User: The target is a DUF2188 domain-containing protein from Campylobacterota, possibly just one domain of it: MSRVSVSKHEKGWQAKVAGNERASKVCSTQAECREYGIELAKKNNAEFTLHGRNGQIREKNSYGNDPRSIKG

The starting antibody Fv is: VH: EVQLVESGGGLVKPGGSLRLSCAASGFTFSEDFMHWVRQTPEKRLEWVATIDPDGDNKYFPDSVKGRFTISRDNAKNSLYLQMNSLRAEDTAVYYCARLDFIYIGGEPINMVVWGQGTTVTVSS VL: DIVMTQTPLSLSVTPGQPASISCKSSQRLSEDGGDDDLNWYLQKPGQSPQLLIYYGSYRASGVPDRFSGSGSGTDFTLKISRVEAEDVGVYYCMQDYENPLTFGGGTKVEIK

Predicted starting complex, target first:
Amino acid sequence: MSRVSVSKHEKGWQAKVAGNERASKVCSTQAECREYGIELAKKNNAEFTLHGRNGQIREKNSYGNDPRSIKG
Amino acid sequence: EVQLVESGGGLVKPGGSLRLSCAASGFTFSEDFMHWVRQTPEKRLEWVATIDPDGDNKYFPDSVKGRFTISRDNAKNSLYLQMNSLRAEDTAVYYCARLDFIYIGGEPINMVVWGQGTTVTVSS
Amino acid sequence: DIVMTQTPLSLSVTPGQPASISCKSSQRLSEDGGDDDLNWYLQKPGQSPQLLIYYGSYRASGVPDRFSGSGSGTDFTLKISRVEAEDVGVYYCMQDYENPLTFGGGTKVEIK
């Protein structure tokens, strides 16, 4: 399962797919990149992580095939 | 039960070195950021180091940067603090800690755990 | 570095009476639309720090409802509605918004 992460970037925030060298998007706010990163994770059936300004994980969600998810 | 147990404290002369250990149990250690926090004799709390789950990223305040390093062995559920070039102001009780607050499924989860501490005294 | 300023330095409280502790940060502790990264700890005599409040106002598991956190931006308050003997110790605020992580200087609470 792939991972999409949102983290601090030199020019604001970035949303990035694990294993990619370059960010998929650079945003001026954490909220903007969070919104983008969640949609990207849903599209890719990926796990999503949001990192705070200090790098620590602040939010985690799986948008992959979780048998206990919405179809429950 | 979730536990963190520090060891390795002791008396060291200025300029000396000491290695602290922290044994973790009761949680998936390899998934968590881990920290060292110290408490001075004046009871001030000071952050000392952070290491990410994979051990790839390490963070330090300027007061210890270049003298201290943090490491982890996820196979042994162990966290370490290597302290070099020790100074009198490094005298403190050193705590190993997990300081995570994570939203999972929209719910804020408190995952904070502190060890009991190990005492380091730097004195001539 | 974010400076965390706690007042008062100490409190002497008659059992059953309220107590209030202030913590002021030198800058905002939240992203736009996010929670305040402000935590409160109690260190009882001979123990390690114990989390009371996180994100400014959420009570940690097992913390009695006589403890409440409030405030936003740079001004935060911890209140104890009725102080009990077990509440004795040193209270610290702490920010984990950015590095270095920083703590307030502490407030010693005693029973008189």

Where does it sit on the target?

Expert: It covers the target's R53–I57 loop and the strand that follows, and reaches target W13 and Q30. Heavy-chain CDR-H3 runs along that strand, while the light chain meets target R53 and R58. Numbering is sequential along each chain. All structures and outcomes here are computed, and none has been checked by experiment.

User: What does the first trial, light-chain Y97E in CDR-L3, do?

Expert: It is expected to hurt badly. The tyrosine lies against target R53 and hydrogen-bonds to it, whereas the glutamate variant has no reliably modelled placement. Opposite charge is apparently no replacement for a ring beside this arginine. The starting design remains the template, the best design so far.

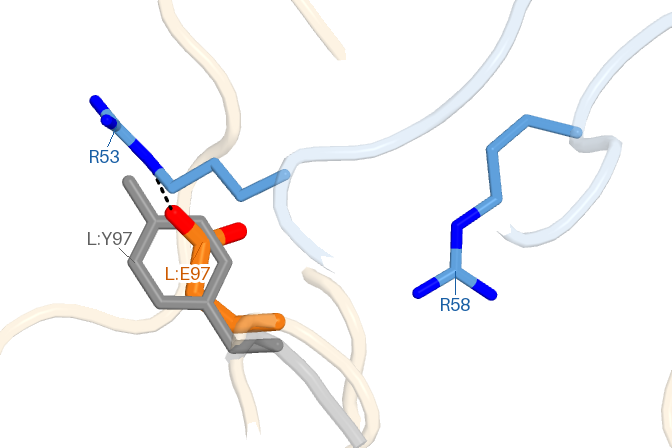
Light-chain Y97E is shown with target R53 and R58, with the old side chain gray, the new one orange and target residues blue. Throughout, dashed lines are the polar contacts of just the one model drawn; the description keeps to bonds found in a majority of the models.

User: What about heavy-chain F33L in CDR-H1 with light-chain E31R in CDR-L1?

Expert: The pair is computed to be strongly unfavorable and is dropped. Heavy-chain F33 rests on target G55 and Q56. Light-chain E31 touches target W13 and Q30 and forms a salt bridge with R53. Lost packing or repulsion between arginines could be responsible, but the new arrangement is too uncertain to tell.

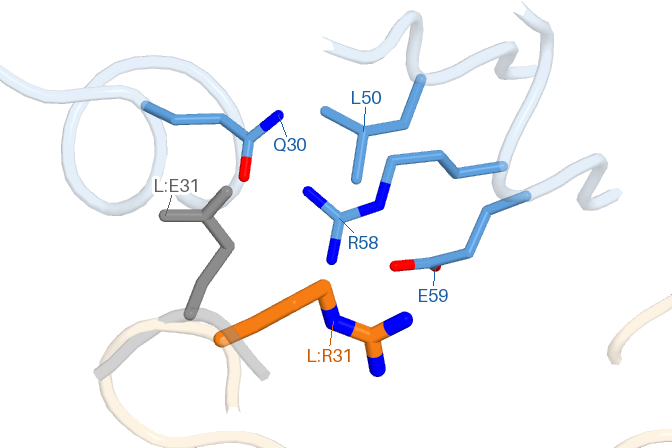
Light-chain E31R is shown with target Q30, L50, R58 and E59, with the old binder overlaid on the new pose.

User: And light-chain E31N alone?

Expert: This too is expected to hurt greatly, so the template stands. No trustworthy complex emerges. Neutral, shorter asparagine cannot keep the salt bridge to target R53, which suggests that glutamate's charge, reach or both matter.

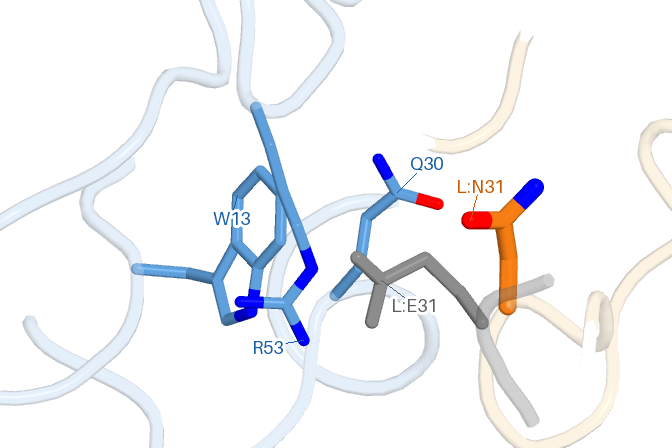
Light-chain E31N is shown with target W13, Q30 and R53.

User: How does heavy-chain Y103R in CDR-H3 fare with light-chain D37E in CDR-L1?

Expert: Together they are computed to be favorable, and both enter the template. Heavy-chain R103 keeps the backbone hydrogen bonds to target R58 and K60 but loses tyrosine's packing on E59. Light-chain E37 keeps the salt bridge to target R58 and adds packing against it. The new arginine may suit the nearby negative charge of target E59, though this trial cannot divide the credit.

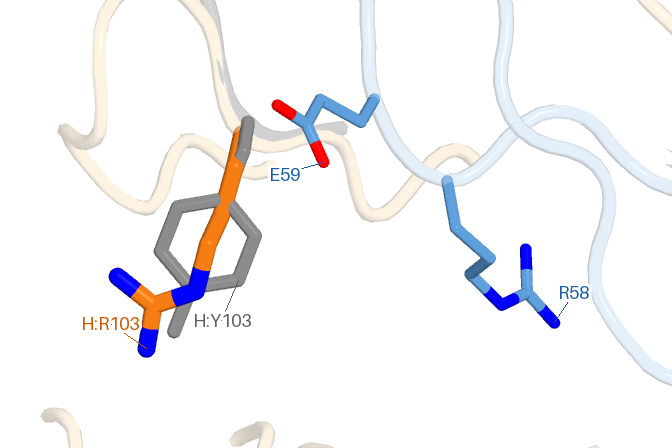
Heavy-chain Y103R is shown with target R58 and E59.

User: What comes of heavy-chain F101Q in CDR-H3 with light-chain E98Y in CDR-L3?

Expert: They are expected to hurt and are left out. Before and after, heavy-chain residue 101 only grazes target I57 and R58, and light-chain residue 98 leans on target R53. These contacts do not explain the decline, although removing an acid near that arginine could contribute.

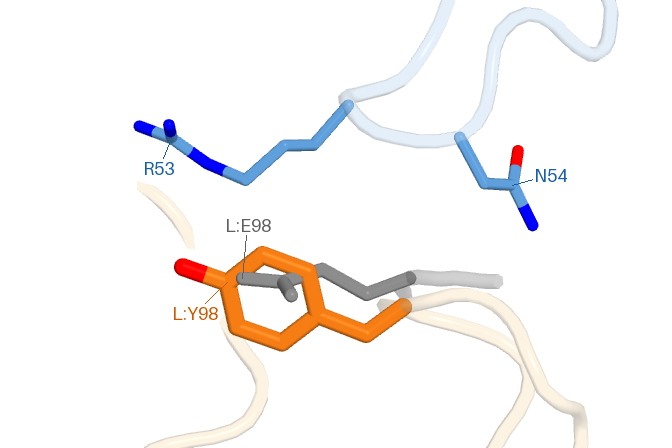
Light-chain E98Y is shown with target R53 and N54.

User: And heavy-chain F101V by itself?

Expert: It is computed to be neutral, leaving the template unchanged. Valine brushes target I57 and R58 just as phenylalanine does, so the ring seems dispensable.

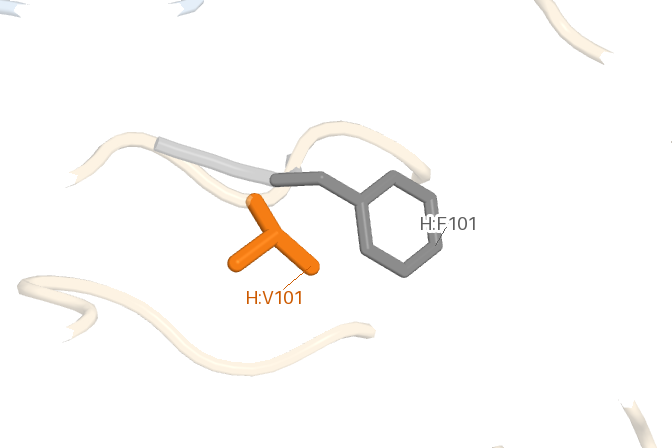
Heavy-chain F101V is shown, with no target residue close enough to draw.

User: What does light-chain N99L in CDR-L3 do?

Expert: Little change is expected, and it is not adopted. Leucine turns a glancing contact with target N54 into packing, and heavy-chain D100 gains a hydrogen bond to target Q56. Added contacts need not improve a design.

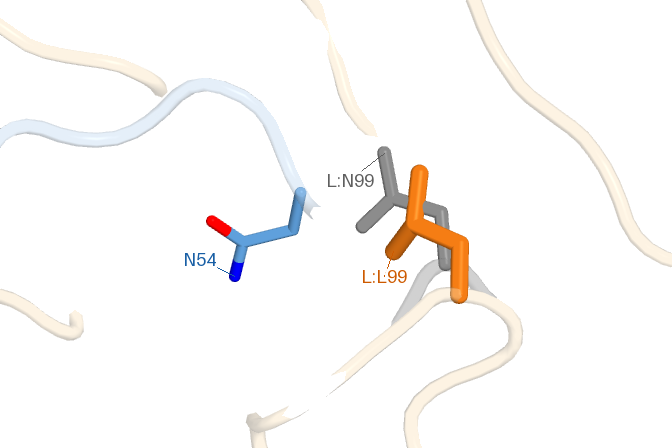
Light-chain N99L is shown with target N54.

User: How about heavy-chain R103G with light-chain Y97W?

Expert: That combination is computed to be highly unfavorable and is discarded. Tryptophan still lies against target R53 but lacks tyrosine's hydrogen bond. Glycine loses the backbone pairing with target R58 and K60, only skimming K60 and N61. The binder shifts, costing heavy-chain H35 its hydrogen bond to target Q56 and heavy-chain I102 its packing on target R58 and E59. Heavy-chain E31 and D32 gain salt bridges to target K60, but the former also nears the like-charged target E47. Glycine's flexibility may loosen the pairing, or tryptophan's bulk may displace the binder.

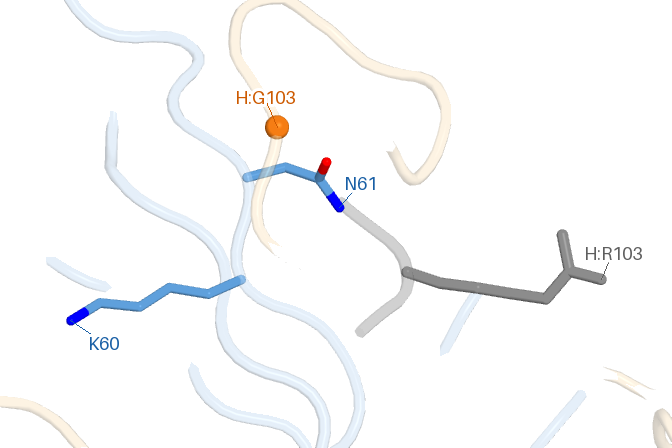
Heavy-chain R103G is shown with target K60 and N61, with the old binder overlaid on the new pose.

User: What happens with heavy-chain G105N in CDR-H3?

Expert: This substitution is expected to help, and it joins the template. Asparagine retains glycine's backbone hydrogen bond to target N61, adds backbone pairing with K60 and hydrogen-bonds to the backbone of S62. It plausibly secures CDR-H3 farther along the strand, whose exposed backbone suits a small polar side chain.

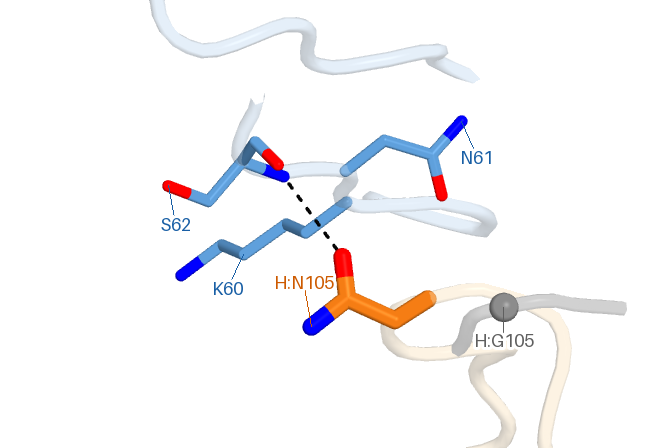
Heavy-chain G105N is shown with target K60, N61 and S62.

User: And light-chain Y55D in CDR-L2?

Expert: The computed result is about even, so the template keeps tyrosine. Aspartate replaces a faint contact with target R58 by a salt bridge. Heavy-chain R103 also settles against target E59, and light-chain N99 against target N54. Target R58 already has acidic partners, so another may add little.

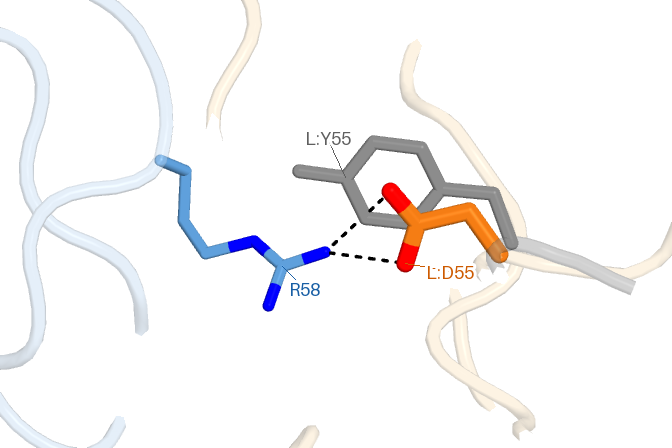
Light-chain Y55D is shown with target R58.

User: What about light-chain Y55F with light-chain Y97H?

Expert: They are expected to neither help nor hurt, and are not carried forward. Phenylalanine, like tyrosine, hardly reaches target R58. Histidine keeps the packing on target R53 without the hydrogen bond, suggesting that the ring matters more than the hydroxyl.

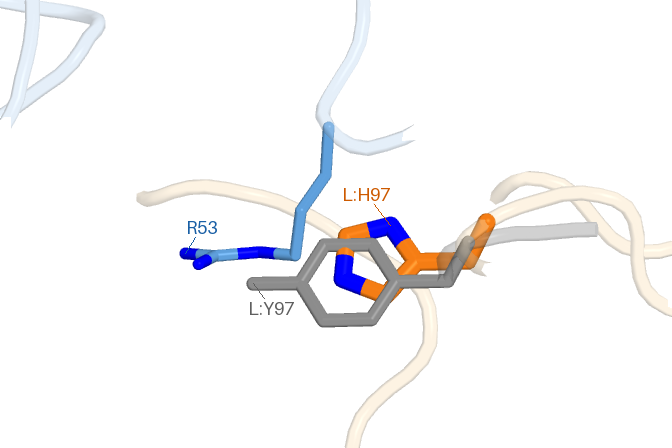
Light-chain Y97H is shown with target R53.

User: How does heavy-chain I102P in CDR-H3 do with light-chain G56A in CDR-L2?

Expert: Expect this pair to hurt severely; the template stays. Isoleucine spans target I57 through K60, while proline contacts only R58. Light-chain residue 56 has no consistent target contact in either form. Proline, which restricts the backbone beside the strand pairing, is the likelier cause, though it is not tested alone.

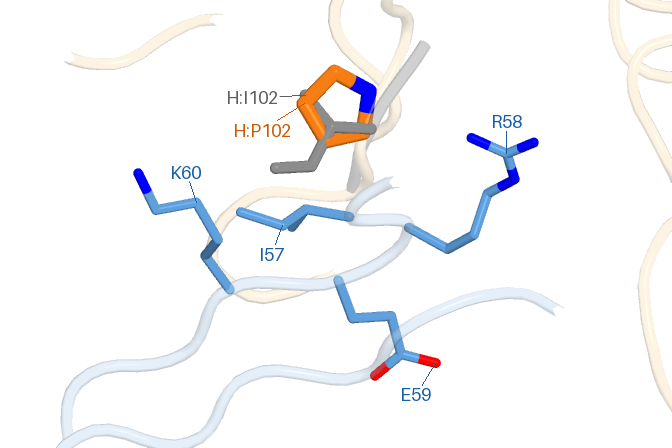
Heavy-chain I102P is shown with target I57, R58, E59 and K60.

User: What does light-chain E37K do?

Expert: It is computed to make little difference and is not kept. Lysine still lies against target R58, but like charges now stand where the salt bridge was. That bridge therefore seems optional, perhaps because light-chain D96 also pairs with this arginine.

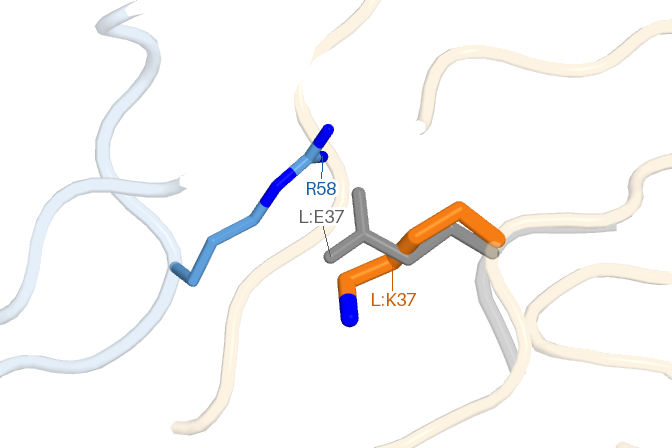
Light-chain E37K is shown with target R58.

User: And light-chain D96E with light-chain N99D, both in CDR-L3?

Expert: This trial is computed to be unfavorable, so neither is retained. Light-chain E96 preserves the backbone hydrogen bonds to target N54 and R58 but loses the salt bridge to R58. Light-chain residue 99 still just grazes target N54. The longer acid may misplace its charge, although the other substitution could share the blame.

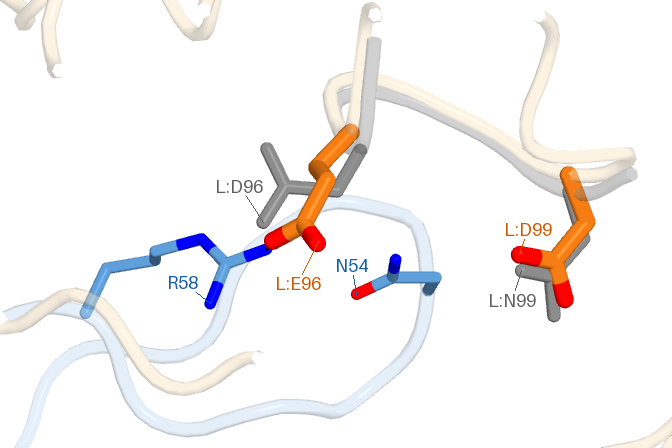
Light-chain D96E and N99D are shown with target N54 and R58.

User: What about light-chain E37D?

Expert: No real change is expected, and glutamate stays. Aspartate keeps the salt bridge to target R58 without the packing, while light-chain N99 gains packing on target N54. This reversal suggests that heavy-chain Y103R supplies the earlier paired gain, though the template has changed since.

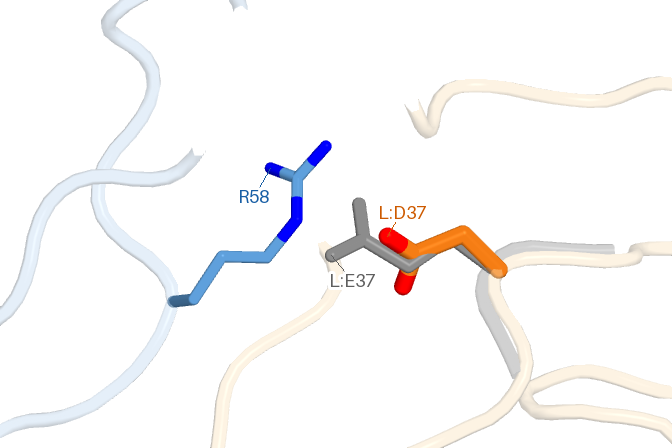
Light-chain E37D is shown with target R58.

User: Which design ranks best overall?

Expert: The one carrying heavy-chain Y103R and G105N with light-chain D37E. It is computed to be far more favorable than the start, with a confidently predicted interface: VH: EVQLVESGGGLVKPGGSLRLSCAASGFTFSEDFMHWVRQTPEKRLEWVATIDPDGDNKYFPDSVKGRFTISRDNAKNSLYLQMNSLRAEDTAVYYCARLDFIRINGEPINMVVWGQGTTVTVSS VL: DIVMTQTPLSLSVTPGQPASISCKSSQRLSEDGGDDELNWYLQKPGQSPQLLIYYGSYRASGVPDRFSGSGSGTDFTLKISRVEAEDVGVYYCMQDYENPLTFGGGTKVEIK

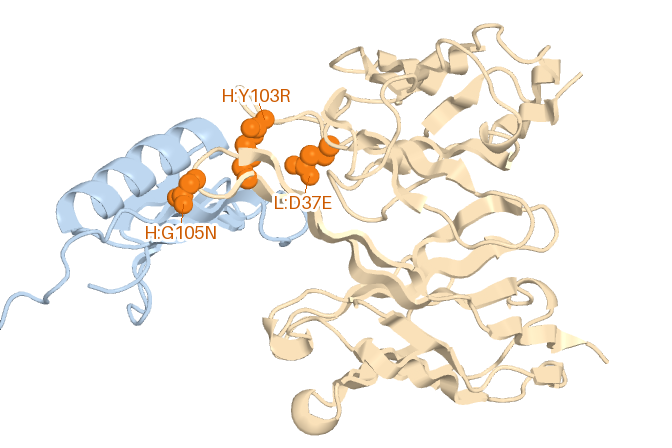
The whole final complex is shown with the target pale blue, the binder pale orange and side chains that differ from the start as orange spheres.

User: What does this target want from a binder?

Expert: The predictions favor a CDR-H3 that pairs with the target's R58–S62 strand, using hydrophobic heavy-chain I102 for packing, R103 for backbone pairing and N105 for added hydrogen bonds. Aromatic heavy-chain F33 and hydrogen-bonding H35 meet the loop around target Q56, though neither is varied alone.

They also favor acidic light-chain E31 and a tyrosine or histidine ring at light-chain 97 beside target R53, and probably the short acid of light-chain D96 at target R58. Light-chain 37, 55 and 99 and heavy-chain 101 each tolerate some change.

They disfavor losing the acid at light-chain 31 or putting glutamate at light-chain 97. Less certainly, since the evidence comes from paired substitutions, they argue against proline at heavy-chain 102 and glycine at heavy-chain 103.